Q: What is the target, and how does the starting design sit on it?

A: The target is a cyclase from Mycobacteriaceae: MIQERIDIAVAARPETVLEVLKDVESVDGWLRPHLPAWPPVTSTMTVLECFDDGSPRLVRTISSTLGITDDSLTEYQWYPDGCRLTLLESRTLRHNVSRFTVIPDEPESRLTADISLDLKIRLPGLLERQLKKTQVGFVRSFQRALAAESARRESHS

The starting design is a 63-residue minibinder: SWLRDAVFEVGDELMEQGDVELFIEIARALYYMFADPGATEEEIEKEIDKVIDEYFEDYKKRN

Structure prediction before any mutation:
Amino acid sequence: MIQERIDIAVAARPETVLEVLKDVESVDGWLRPHLPAWPPVTSTMTVLECFDDGSPRLVRTISSTLGITDDSLTEYQWYPDGCRLTLLESRTLRHNVSRFTVIPDEPESRLTADISLDLKIRLPGLLERQLKKTQVGFVRSFQRALAAESARRESHS
Amino acid sequence: SWLRDAVFEVGDELMEQGDVELFIEIARALYYMFADPGATEEEIEKEIDKVIDEYFEDYKKRN
Repeated sequence: MIQERIDIAVAARPETVLEVLKDVESVDGWLRPHLPAWPPVTSTMTVLECFDDGSPRLVRTISSTLGITDDSLTEYQWYPDGCRLTLLESRTLRHNVSRFTVIPDEPESRLTADISLDLKIRLPGLLERQLKKTQVGFVRSFQRALAAESARRESHS
Repeated sequence: SWLRDAVFEVGDELMEQGDVELFIEIARALYYMFADPGATEEEIEKEIDKVIDEYFEDYKKRN
């Protein structure tokens, strides 16, 4: 079980950060420049269902890391200040819960990610540690990408 | 080697789950992740093919 907290500054108002969080299908357009060259990662997110207010409820992610593919299903819960993502199905993960919280830091924001993750497969300790490190690194890259996109949208509004 | 042992351990778990494709993907990722810095892609692929062949021969003997 991995449990990590990652907190970053975002040069955007909380409302802007929340808009980017809800714009799930845009991720493919702004994530890639923030991913490291190695290990190779691909990810495509598709919203399958929305709540009545149009925010995403069920999201399918087709991904590859080091050639290991996954087709996962994640359920969203939305709050006034963020969201919680709960993994429903995955080829490789037993458990994955993420809580994103947007905190006002006028005139800007902070974004906190609380993640917990567990693999379906028992792995040797060295490999398990490396894969866990890679997953945490992905979340750090995602938060930086989200912060950059939020800042970009803020500067054009 | 510990890589071979790791592949065999993962193989047994994934064959029980019936996901041979995922087993092969993980075995390949293991060998690329922990390859010697000077190893060529050709050398790594040969080792992967060898360990996968060895695993399936062992699996057949047990089943």

Structures and effects on binding are all computed here, not measured. The binder's first helix lays A6 against target P124, and E13 and L14 against target I121. Binder D19, in the connecting loop, forms a salt bridge with target R91. Along the second helix, L22 meets target R91 and T92, while E25 hydrogen-bonds to target T69 and pairs with R91. Binder I26 and A29 cover target I68, and L30, M33 and F34 reach a target helix carrying L126, L127 and Q130.

Q: What happens if the binder takes E to L at position 13, E to D at 25, I to M at 26 and F to W at 34?

A: This candidate ranks far lower, with no reliable docking. The shorter D25 may fall short of target T69 and R91, but any of the substitutions could be responsible.

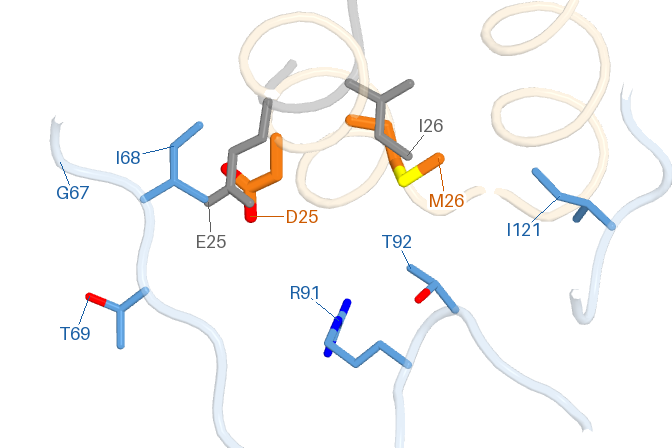
E to D at 25 and I to M at 26 near target I68, T69 and R91, with old side chains gray, new ones orange and target residues blue. Dashes in these pictures mark polar contacts in a single prediction; the text follows the consensus of the predictions, so the two can differ.

Q: And E to Q at position 13, Q to L at 17 and F to I at 34?

A: Predicted affinity rises sharply, and this becomes the parent sequence. Q13 keeps its contact with target I121 and adds R122, hydrogen-bonding to its backbone. An amide can donate such a bond, which a charged carboxylate cannot. L17 brushes target K120 and I121, where Q17 had no steady contact, while I34 touches target L126 less than F34 did. Binder L30 also gains target P124, and M33 gains L126. The credit cannot be divided among the substitutions.

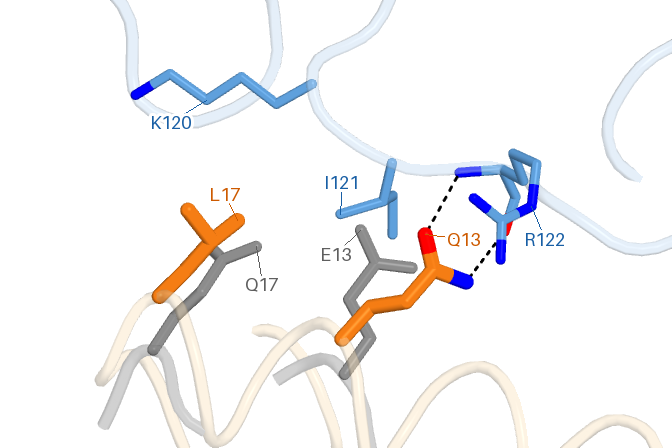
E to Q at 13 and Q to L at 17 beside target K120, I121 and R122.

Q: What about V to D at position 10, Q to E at 13 and E to N at 25?

A: Predicted binding is far weaker, and the binder's placement is uncertain. D10 puts a charge where valine met target P124, E13 gives up the amide, and N25 may be too short for target T69.

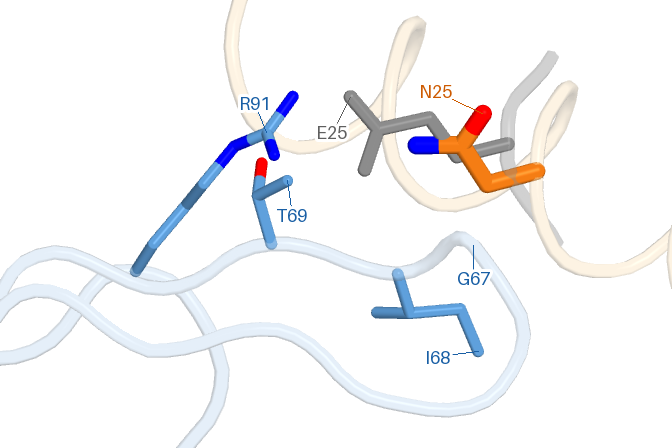
E to N at 25 near target T69 and R91, overlaid on the parent's pose.

Q: How about E to M at position 9, L to I at 17, L to F at 22 and E to F at 25?

A: The candidate ranks much lower and has no dependable pose. F25 cannot make glutamate's side-chain bonds to target T69 and R91, and a second ring at 22 might crowd that area.

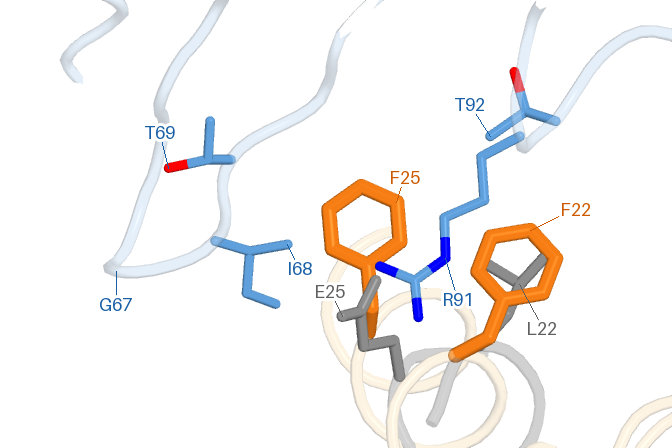
E to F at 25 and L to F at 22 near target T69, R91 and T92.

Q: What does I to V at position 34 do alone?

A: Predicted affinity is higher, so V34 enters the parent sequence. Both residues only graze target L126, and the contacts don't explain the gain.

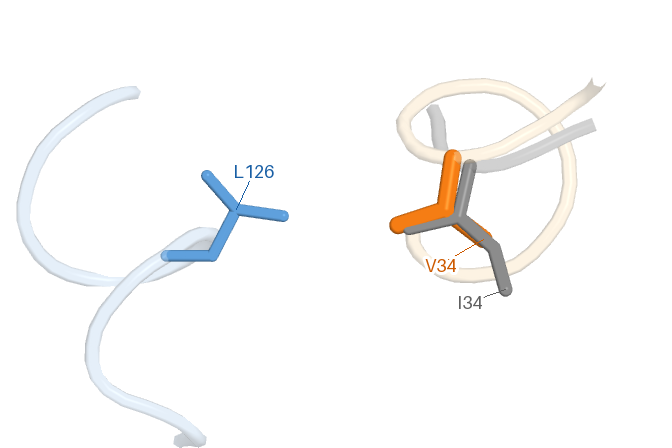
I to V at 34 beside target L126.

Q: And A to I at position 6, L to Q at 22 and L to V at 30?

A: Predicted affinity falls steeply, leaving no trustworthy complex. I6 adds bulk by target P124, Q22 makes the contact with target R91 and T92 polar, and V30 has less reach toward target L127. Any could contribute.

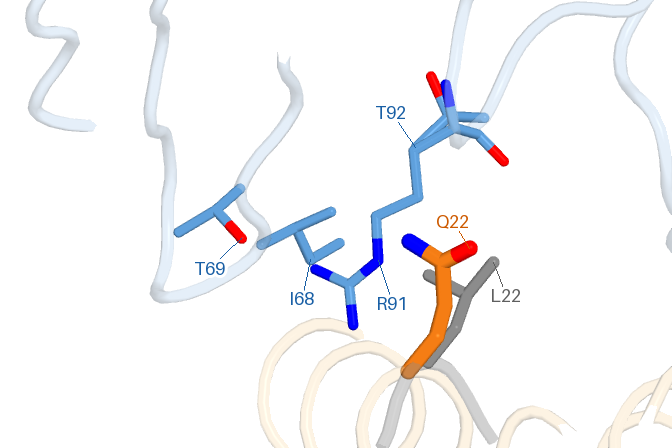
L to Q at 22 near target R91 and T92.

Q: Suppose E goes to R at position 21, L to A at 22, E to K at 25 and I to L at 26?

A: That ranks far lower, with no settled binding mode. R21 and K25 plausibly repel target R91, and A22 removes most of the side chain that rested against it.

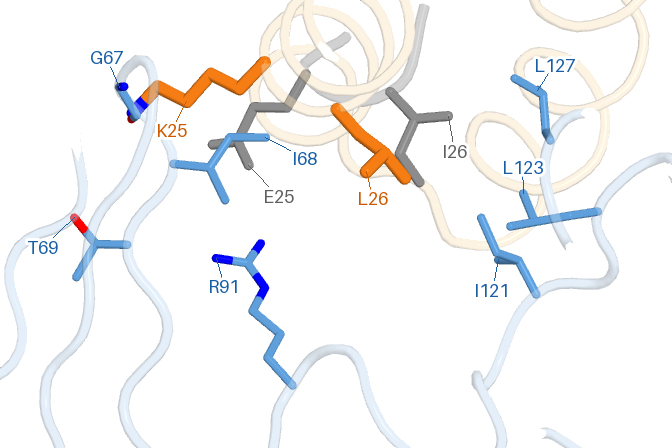
E to K at 25 and I to L at 26 near target I68, T69, R91 and L123.

Q: What about M to N at position 33?

A: Predicted binding is much weaker. Methionine lay against target L126, L127 and Q130, whereas asparagine only skims target L66. Binder V34 moves closer to L126 without making up the loss. This patch appears to need a long, nonpolar side chain.

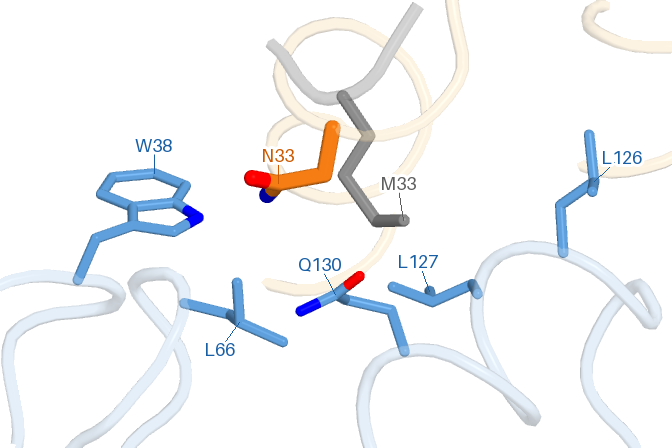
M to N at 33 among target L66, L126, L127 and Q130.

Q: How do W to Y at position 2, E to Q at 25, L to Y at 30 and V to I at 34 fare?

A: Predicted binding is stronger, and all of them pass into the parent sequence. Q25 keeps the hydrogen bonds to target T69 and replaces the salt bridge to R91 with a hydrogen bond, while binder E21 now pairs with R91. Y30 covers target P124 and L127, as leucine did. Y2 loses tryptophan's faint touch on target L126, and I34 remains marginal. Since valine ranked higher at 34 when compared alone, isoleucine may simply be carried along.

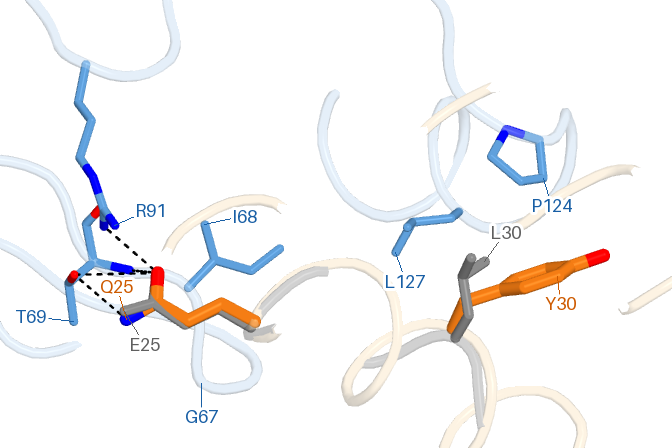
E to Q at 25 and L to Y at 30 with target T69, R91, P124 and L127.

Q: And L to V at position 22 by itself?

A: Predicted affinity is far lower, and no convincing pose emerges. Leucine lay against target R91 and T92. Valine is also nonpolar, but shorter and less suited to a helix, so length and shape probably matter here.

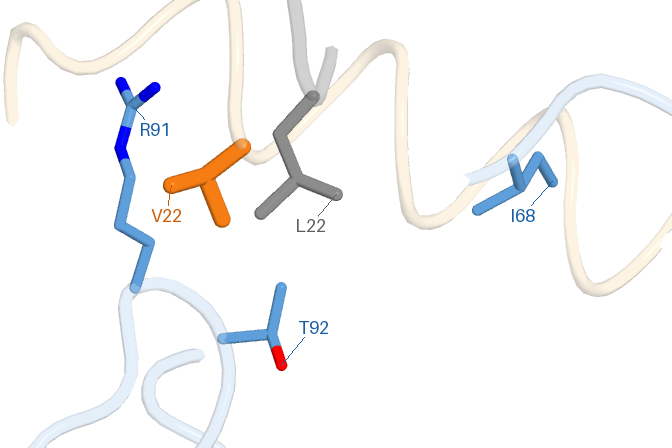
L to V at 22 near target I68, R91 and T92.

Q: What follows from D to N at position 19, Q to F at 25, A to P at 29 and Y to F at 30?

A: The candidate ranks far lower, without a credible fit. N19 cannot form a salt bridge with target R91, F25 lacks the amide that bonded to target T69, and P29 probably disrupts the binder's second helix. That leaves the effect of F30 unknown.

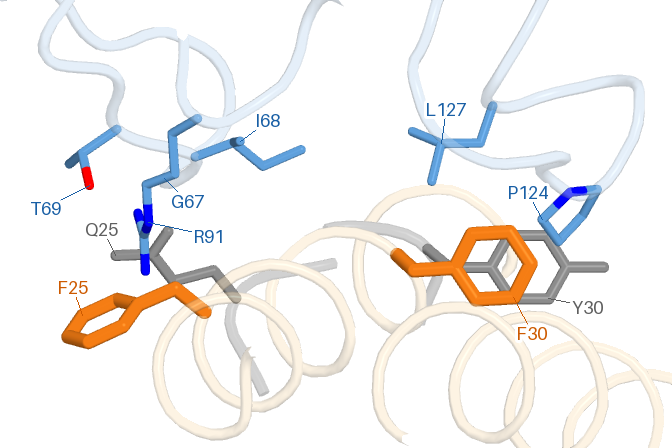
Q to F at 25 and Y to F at 30 near target T69, R91, P124 and L127, overlaid on the parent's pose.

Q: What about E to F at position 9, E to P at 21, I to V at 26 and Y to L at 30?

A: Predicted affinity falls a long way. F9 gains contact with target R122, L123 and P124, but P21 loses the salt bridge to target R91, V26 loses target L123, and L30 loses target P124. Binder Q25 also drops a hydrogen bond to target T69. These losses seem to outweigh the new packing.

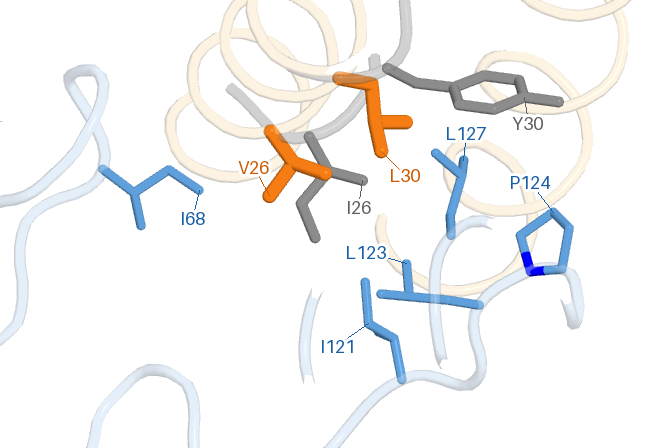
I to V at 26 and Y to L at 30 near target I68, L123, P124 and L127.

Q: And Q to E at position 25 alone?

A: It ranks lower. E25 keeps the bonds to target T69 and regains its salt bridge with R91, but binder E21 loses its own. The acids may compete for that arginine, whereas glutamine lets both positions engage it. This suggests Q25 contributed to the earlier gain.

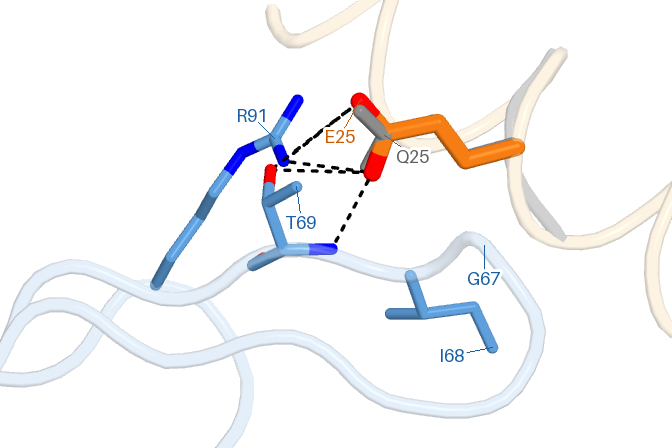
Q to E at 25 beside target I68, T69 and R91.

Q: How about V to K at position 10, L to M at 14, Q to G at 25 and M to L at 33?

A: Predicted binding is far weaker, with no clear placement. G25 removes the side chain bonding to target T69 and R91, and K10 brings charge near target I121 and L123. The milder swaps, M14 by target I121 and L33 by target L127, cannot be judged separately.

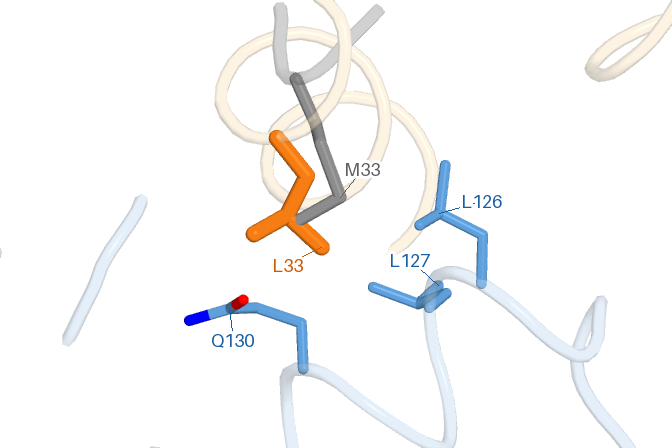
M to L at 33 near target L126, L127 and Q130.

Q: What does Y to R at position 30 do?

A: Predicted affinity is much lower, and the docking becomes unreliable. Tyrosine covered target P124 and L127, a nonpolar surface that also accepted leucine and probably suits a charge poorly.

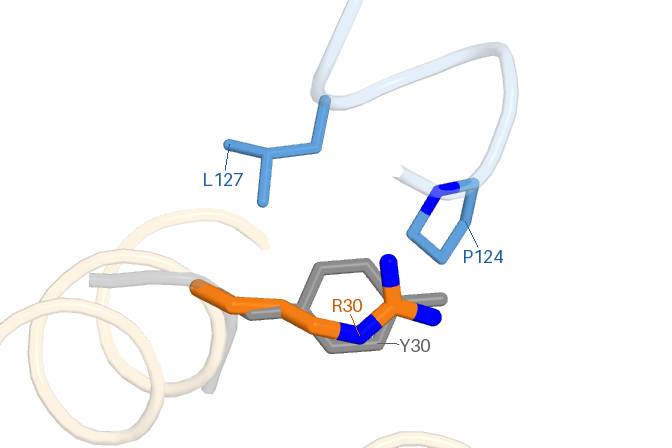
Y to R at 30 near target P124 and L127.

Q: And E to R at position 21, L to F at 22 and A to E at 29?

A: This ranks far lower and yields no reliable complex. R21 replaces the salt bridge to target R91 with likely repulsion, F22 may crowd target T92, and E29 puts a larger, charged group against target L66 and I68.

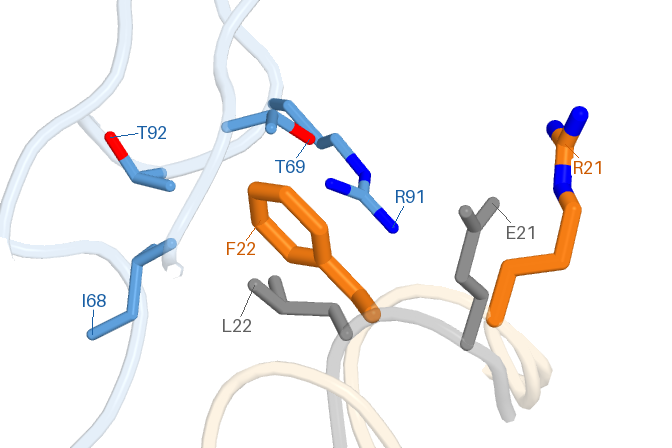
L to F at 22 and E to R at 21 near target R91 and T92, overlaid on the parent's pose.

Q: Which sequence ranks highest overall?

A: The parent sequence, which differs from the start by Y2, Q13, L17, Q25, Y30 and I34: SYLRDAVFEVGDQLMELGDVELFIQIARAYYYMIADPGATEEEIEKEIDKVIDEYFEDYKKRN

Its predicted affinity is far higher than the starting design's, and its interface is modelled with confidence.

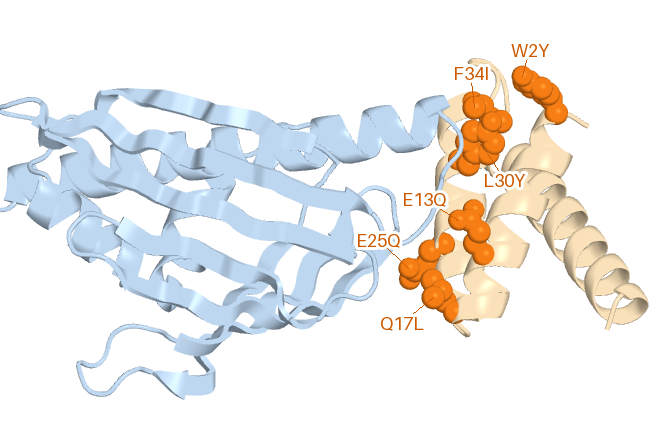
The final complex, with the target pale blue, the binder pale orange and side chains that differ from the start as orange spheres.

Q: What does this target want from a binder?

A: The predictions favor nonpolar packing along both helices, supported by well-placed polar groups. Single substitutions give the clearest evidence: leucine at binder position 22 against target R91 and T92, glutamine at 25 bonding to T69 and R91, an uncharged residue such as tyrosine at 30 over P124 and L127, and methionine at 33 against L126, L127 and Q130. Position 34 is peripheral, with valine favored over isoleucine in their only direct comparison.

With less direct support, the predictions favor binder Q13 for the target's R122 backbone, acids at 19 and 21 for R91, L14 and L17 along I121 and K120, I26 against I68 and L123, and small residues at 6 and 29. They disfavor shortening 22, a short polar residue at 33 and positive charge at 30. Positive charge near target R91, prolines in the second helix and losing the hydrogen-bonding side chain at 25 also look best avoided, though these appear only alongside other substitutions.